Redesigning a nanobody against thiosulfate sulfurtransferase

The target was thiosulfate sulfurtransferase from Robiginitomaculum sp.

Target sequence: MLCLQFRHDMKSRHVNVYEAQELLKTTPDMVVLDLRTADEFEMFYIVDAVNLDCESEFFERRINQLDRDVPYLIHCHSGGRSIKVLELFKEHGFKNITHMDGGLREWMHTELPLISNWSI

Starting nanobody, numbered sequentially along the chain: QVQLQESGGGLVQAGGSLRLSCAASGRTSRIEIMGWFRQAPGKEREFVAAIIWSTGSTNYADSVKGRFTISRDNAKNTVYLQMNSLKPEDTAVYYCAAASLNSEYYLEVYWGQGTQVTVSS

Predicted structure:
Amino acid sequence: MLCLQFRHDMKSRHVNVYEAQELLKTTPDMVVLDLRTADEFEMFYIVDAVNLDCESEFFERRINQLDRDVPYLIHCHSGGRSIKVLELFKEHGFKNITHMDGGLREWMHTELPLISNWSI
Amino acid sequence: QVQLQESGGGLVQAGGSLRLSCAASGRTSRIEIMGWFRQAPGKEREFVAAIIWSTGSTNYADSVKGRFTISRDNAKNTVYLQMNSLKPEDTAVYYCAAASLNSEYYLEVYWGQGTQVTVSS
């Protein structure tokens, strides 16, 4: 059902990792939202990403505090978690949401830059 | 379901070299990144080096750049840490780590038991 609901809503932009990199270069105010767990984020992440665990009980409260006019690029590790919450962003009035398909996993399979900092 | 076994630790004089190995076994086909951490007495465990399994891209802590080299042998599911120009400050238990993708597409971290490296002055 999530897949069918997502297709029917066709209001969110989808990009692959190369399109995402280009979009970040040309949209300097775009904010990357990494929807993975904090433990996953601490291992590695895209430069300047903000971690908001989408499975946290506080997730909806935290996105409610975000500026609706800011462009966001959202992702998780493989796309499954982030796709499930696209409709929630729309319901909260976000105007410019882009989903990076394939997630950080696809990013890791390229030569694109990645921050790794496992300072536990 | 990944098991990690470190080897190669020991006692070495300052300025010397050691090479650590970590062999992965079990369900290794989903490993995304492997790396090394270390823990000195009275300190928290800290990152040393990592290698992305698919591309071979590496990353290092600032304290070891230029002295340590991480490498891999994909056929053996093994990662290595070549440690040169060792200092007493490098004395620690060194842990191998692997992040592997589970069936729900989350990364899970697996740890080895650690191998002691002692650098005497």

Every structure and every effect on binding described here came from computation, and none was measured.

The first design was L101G/Y105W, and the short version was likely no change in predicted binding. Both replacements sat in the binder's CDR3, one removing a side chain and the other enlarging an aromatic ring. Neither the starting nanobody nor this variant could be placed reliably on the target, so there were no contacts to compare. The starting sequence remained the working design.

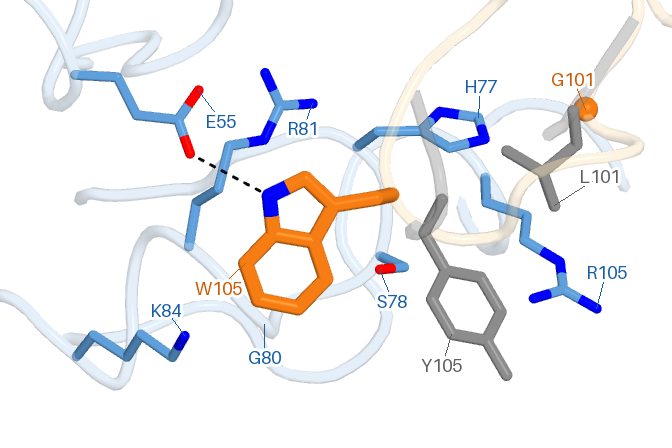
L101G/Y105W is shown near target His77, Ser78, Arg81 and Arg105, with old side chains in gray, new ones in orange and target residues in blue. Here and below, any dashes link polar atoms that lie close in one sampled model; the discussion ignores those that don't recur across predictions.

The I33A variant, altered in CDR1, seemed in the model to bind more strongly than the working design. With isoleucine there had been no dependable pose, whereas Ala33 sat against target Phe44 and Trp118. A reasonable inference was that a methyl group fitted beside these aromatic rings where a bulky, branched side chain could not. I33A was carried forward.

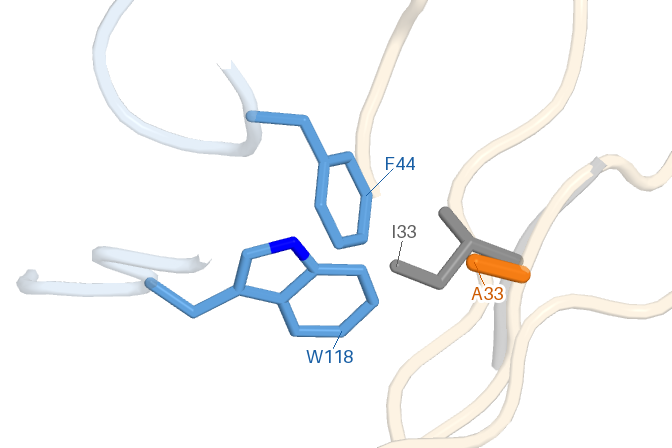
I33A is shown with target Phe44 and Trp118.

A97V, at the base of CDR3, was predicted to leave binding about the same. Both alanine and valine rested on target Trp118. New contacts appeared elsewhere, from binder Phe47 to target Asn117 and from binder Tyr106 to target Glu55, but they brought no clear benefit, and Ala97 stayed.

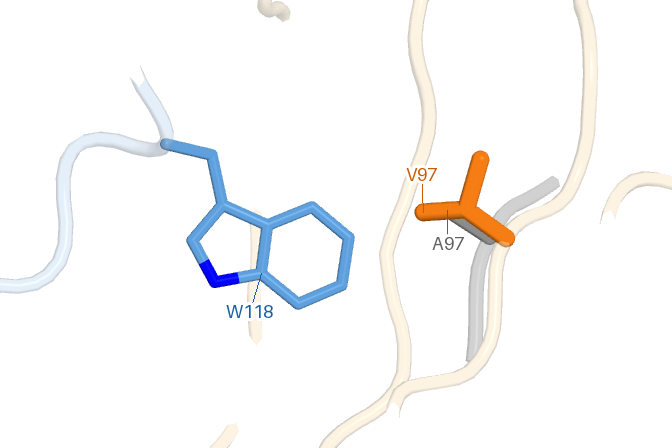
A97V is shown beside target Trp118.

From what the model said, A33Q likely diminished binding by a large margin. Ala33 had nestled against target Phe44 and Trp118, and with glutamine the nanobody no longer docked convincingly. A long polar side chain probably lacked room there, much as the original isoleucine had. Ala33 was retained.

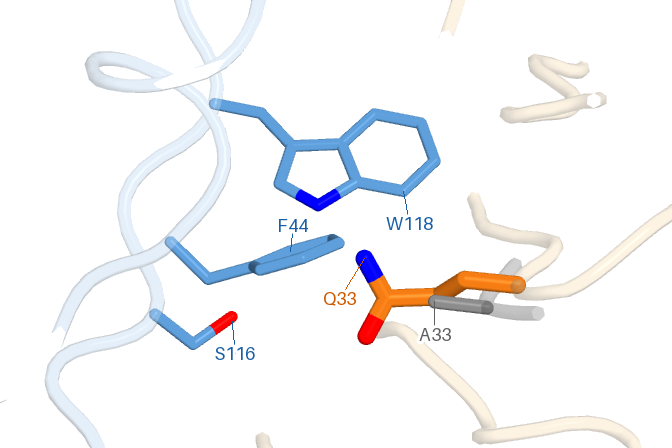
A33Q is shown with target Phe44, Ser116 and Trp118.

Predicted binding with I52V/Y105V worsened. In CDR2, Ile52 had lain across target Phe44, Met108 and Leu114, while valine only grazed Met108. Binder Tyr105 had brushed target Glu40, His77, Ser78, Arg81 and Arg105, and valine kept just the faint contacts with His77, Ser78 and Arg81. Lost hydrophobic packing was a plausible cause, although the two replacements could not be judged separately. Neither was kept.

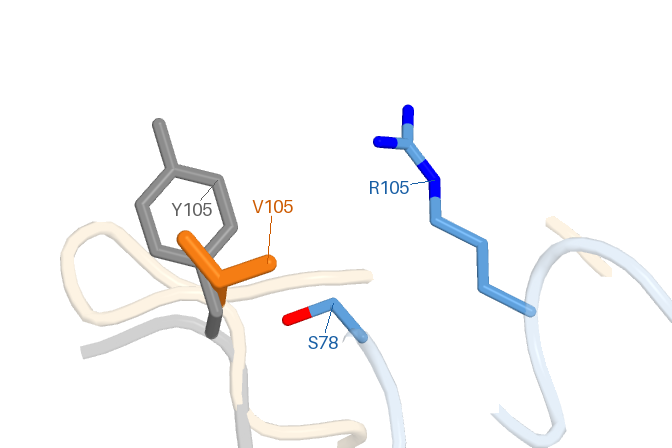
Y105V is shown near target Ser78 and Arg105.

For I52A, the short version of the prediction was likely worse binding. Cutting isoleucine back to a methyl group removed the carbons that had presumably reached target Phe44, Met108 and Leu114, and the pose became uncertain. This suggested that alanine offered the nonpolar patch too little surface. The working design still carried only I33A.

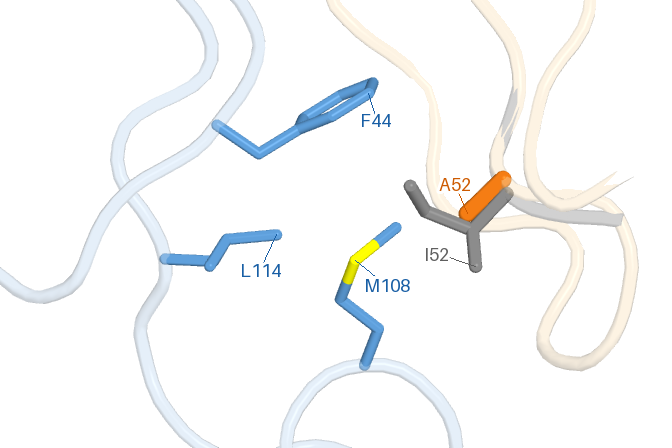
I52A is shown with target Phe44, Met108 and Leu114.

The S54L/L107N variant appeared, as modelled, to bind less strongly than the working design. Ser54 in CDR2 had touched target His109. Leu107 in CDR3 had leaned on target Met43 and His77 while its backbone hydrogen-bonded to Glu40. The variant had no reliable placement, so crowding by the new leucine and loss of nonpolar contact at the new asparagine both remained possible explanations. The pair was dropped.

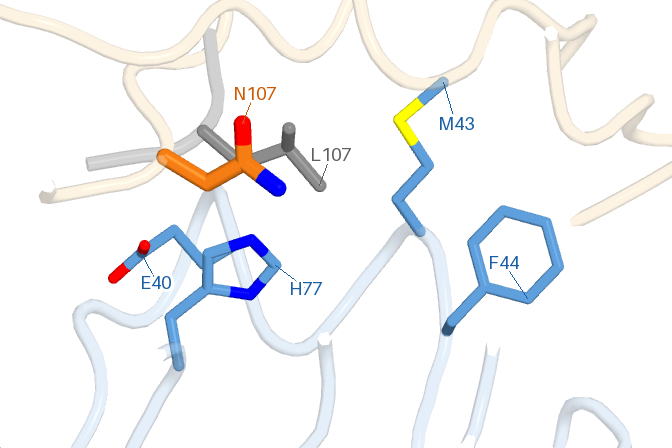
L107N is shown with target Glu40, Met43, Phe44 and His77.

On the next prediction, L101E/Y106K made binding much stronger. Binder Leu101 had merely rested against target Arg105, whereas glutamate formed a salt bridge with it and also contacted His77. Binder Tyr106 had touched target Thr37, Glu40 and Arg81 and hydrogen-bonded to Glu55. Lysine gave up Thr37 but made a salt bridge to Glu55, despite lying near the positive charge of Arg81. Meanwhile, binder Glu32 left target His77 and Arg105 for a hydrogen bond to His109. Better charge matching by CDR3 probably explained the gain, though neither replacement could claim it alone. Both entered the working design.

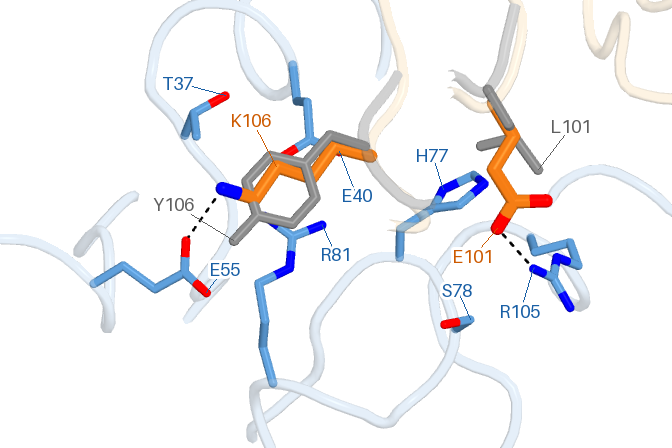
L101E/Y106K is shown with target Glu40, Glu55, His77, Arg81 and Arg105.

According to the model, Y105R likely had no real effect on binding. The binder's tyrosine had only skimmed target His77, Ser78, Arg81 and Arg105, and the new arginine sat close to the target's own Arg105. The like charges carried no evident cost, perhaps because this position was only loosely engaged. Tyr105 stayed in the binder.

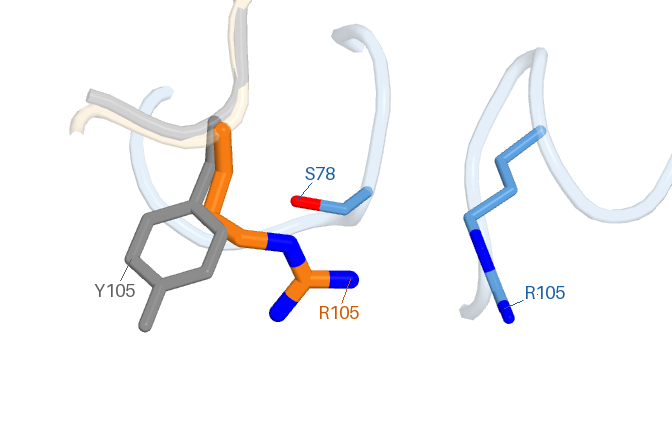
The binder's Y105R is shown near target Ser78 and Arg105.

Computed binding with A33N/L107Y worsened sharply. Binder Ala33 had contacted target Phe44, and binder Leu107 had contacted His77 while its backbone bonded to Glu40. With both side chains enlarged, no trustworthy pose emerged. Trouble with asparagine would have matched the earlier preference for a small residue at position 33, but the tyrosine could have contributed too. Both were discarded.

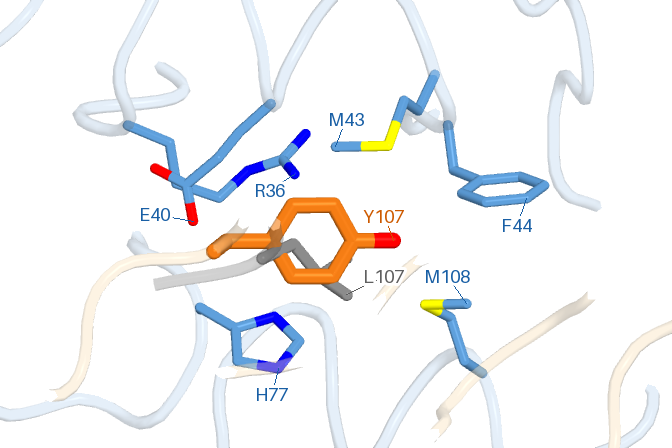
L107Y is shown with the variant laid onto the earlier design's pose, near target Glu40, Met43, Phe44 and His77.

The short version for S57N was that predicted binding likely did not change. Ser57 in CDR2 had no consistent partner at this stage, and the longer asparagine just reached target Thr110. Such a glancing touch apparently added little, so serine was retained.

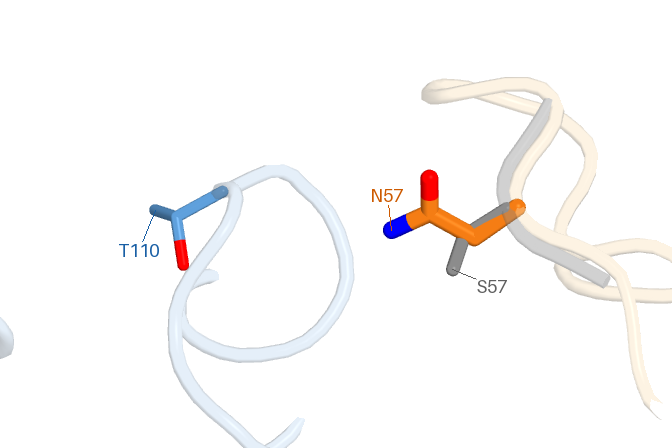
S57N is shown beside target Thr110.

It seemed from the calculation that A97V/A99G bound far less strongly than the working design. Both CDR3 alanines had pressed against target Trp118. Afterwards, Val97 had no stable contact and Gly99 only brushed target Met43, while binder Glu32 moved its hydrogen bond from target His109 to His77. Glycine removed a methyl group and may have loosened the loop around the tryptophan. The earlier neutral result for A97V pointed suspicion at A99G or the combination, although that result came from a different background. Both alanines stayed.

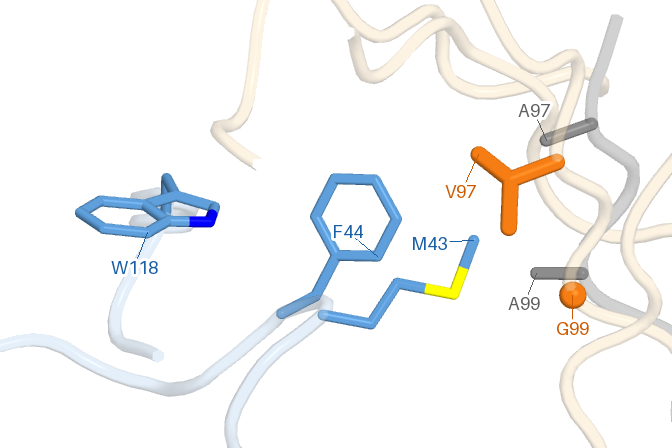
A97V/A99G is shown with target Met43, Phe44 and Trp118.

E32I, in CDR1, was predicted to make binding weaker. Glutamate's hydrogen bond to target His109 gave way to isoleucine packing against Met108, and binder Asn59 lost its packing against target Ser116. The nonpolar contact apparently did not repay the loss of a carboxylate near the target's histidines and Arg105. The replacement was not kept.

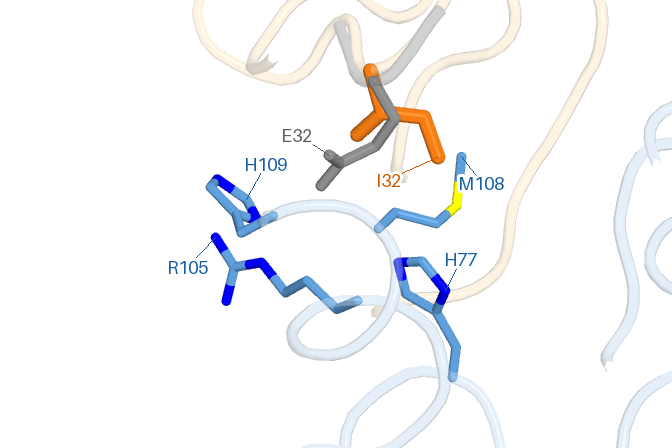
E32I is shown with target His77, Arg105, Met108 and His109.

Going by the model, E32D likely enhanced binding. Where glutamate had bonded to target His109, aspartate hydrogen-bonded to His77, formed a salt bridge with Arg105 and lay against both Arg105 and Met108. Binder Glu101 gave up its own bridge to that arginine and gained a hydrogen bond to target Ser78. The backbone of binder Arg30 also bonded to target Arg105, and binder Thr55 met target Glu111. The shorter side chain seemed to position the same charge better, and E32D joined the working design.

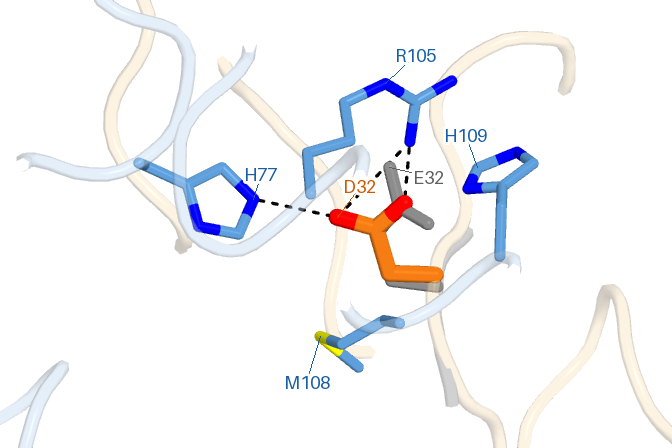
E32D is shown with target His77, Arg105, Met108 and His109.

Modelled binding with I52P/S54G improved. In CDR2, Pro52 kept isoleucine's contact with target Leu114 but not with Phe44. Ser54 had touched target His109 and hydrogen-bonded to the backbone of Met108, whereas Gly54 bonded to Met108 backbone to backbone. Target His109 gained packing from binder Trp53 and a hydrogen bond from binder Asp32, while binder Thr55 and Leu107 lost contact with target Glu111 and Phe44, respectively. Rigid proline and flexible glycine may together have allowed a better loop shape, which simply trimming position 52 had not provided. Both were carried forward.

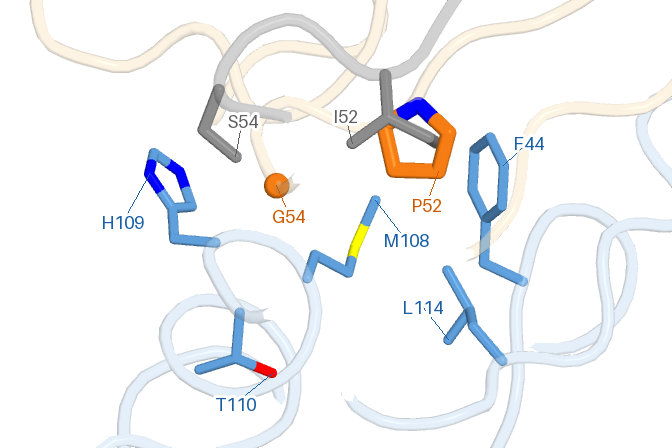
I52P/S54G is shown with target Phe44, Met108, His109 and Leu114.

For E101S/L107Q, the prediction in short was likely much worse binding. Binder Glu101 had contacted target His77 and hydrogen-bonded to Ser78, while serine scarcely reached His77. Gln107 preserved leucine's contacts with target Glu40, Met43 and His77, including the backbone hydrogen bond. Target Arg105 lost its backbone bond from binder Arg30 and its packing with binder Asp32, though the two arginines were also no longer close. Losing the negative charge or placing an amide against methionine could each have hurt, but the contacts did not settle which. Neither replacement was kept.

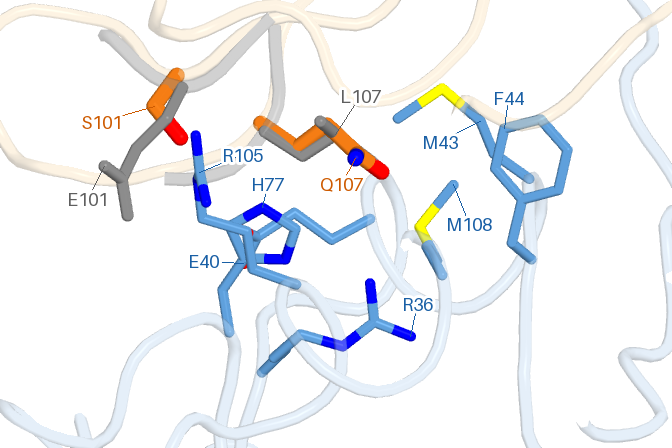
E101S/L107Q is shown with target Glu40, Met43, His77 and Arg105.

The best design overall was E32D/I33A/I52P/S54G/L101E/Y106K. It had a confidently modelled interface and was predicted to bind far better than the starting nanobody.

Final sequence: QVQLQESGGGLVQAGGSLRLSCAASGRTSRIDAMGWFRQAPGKEREFVAAIPWGTGSTNYADSVKGRFTISRDNAKNTVYLQMNSLKPEDTAVYYCAAASENSEYKLEVYWGQGTQVTVSS

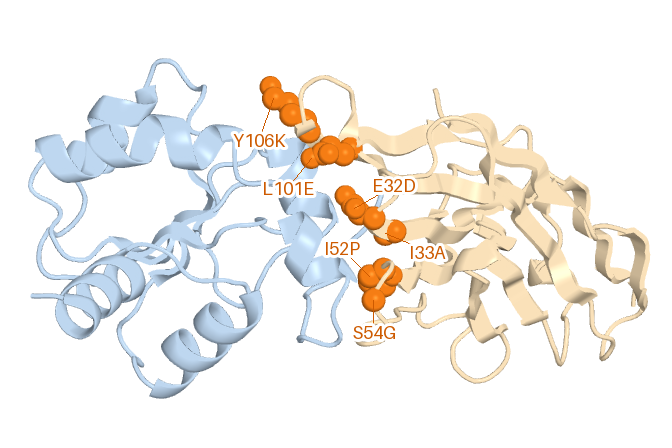
The whole final complex is shown with the target in pale blue, the binder in pale orange and the side chains that differ from the start as orange spheres.

Taken together, the predictions favored a binder that fitted closely around the target's hydrophobic side chains. Target Trp118 was surrounded by binder Phe37, Phe47, Ala50, Ala97, Ala99 and Val109, while binder Phe37 and Trp111 covered target Ile120. Small alanine suited binder position 33 against target Phe44, and leucine at 107 lay against target Met43 and His77. In CDR2, the favored combination was Pro52 on target Leu114 with Gly54 bonded to the backbone of target Met108.

On the polar surface, the predictions favored a short acidic side chain at binder position 32, among target His77, Arg105 and His109. They also favored the pair of binder Glu101, beside target His77 and Ser78, and binder Lys106, opposite target Glu55. The single replacements tried at binder positions 57 and 105 made little difference. The predictions argued against a larger residue at 33, isoleucine at 32 and alanine at 52. Glycine at 99, serine at 101, leucine at 54 and polar or aromatic residues at 107 also looked best avoided, although each had been tried only alongside another replacement.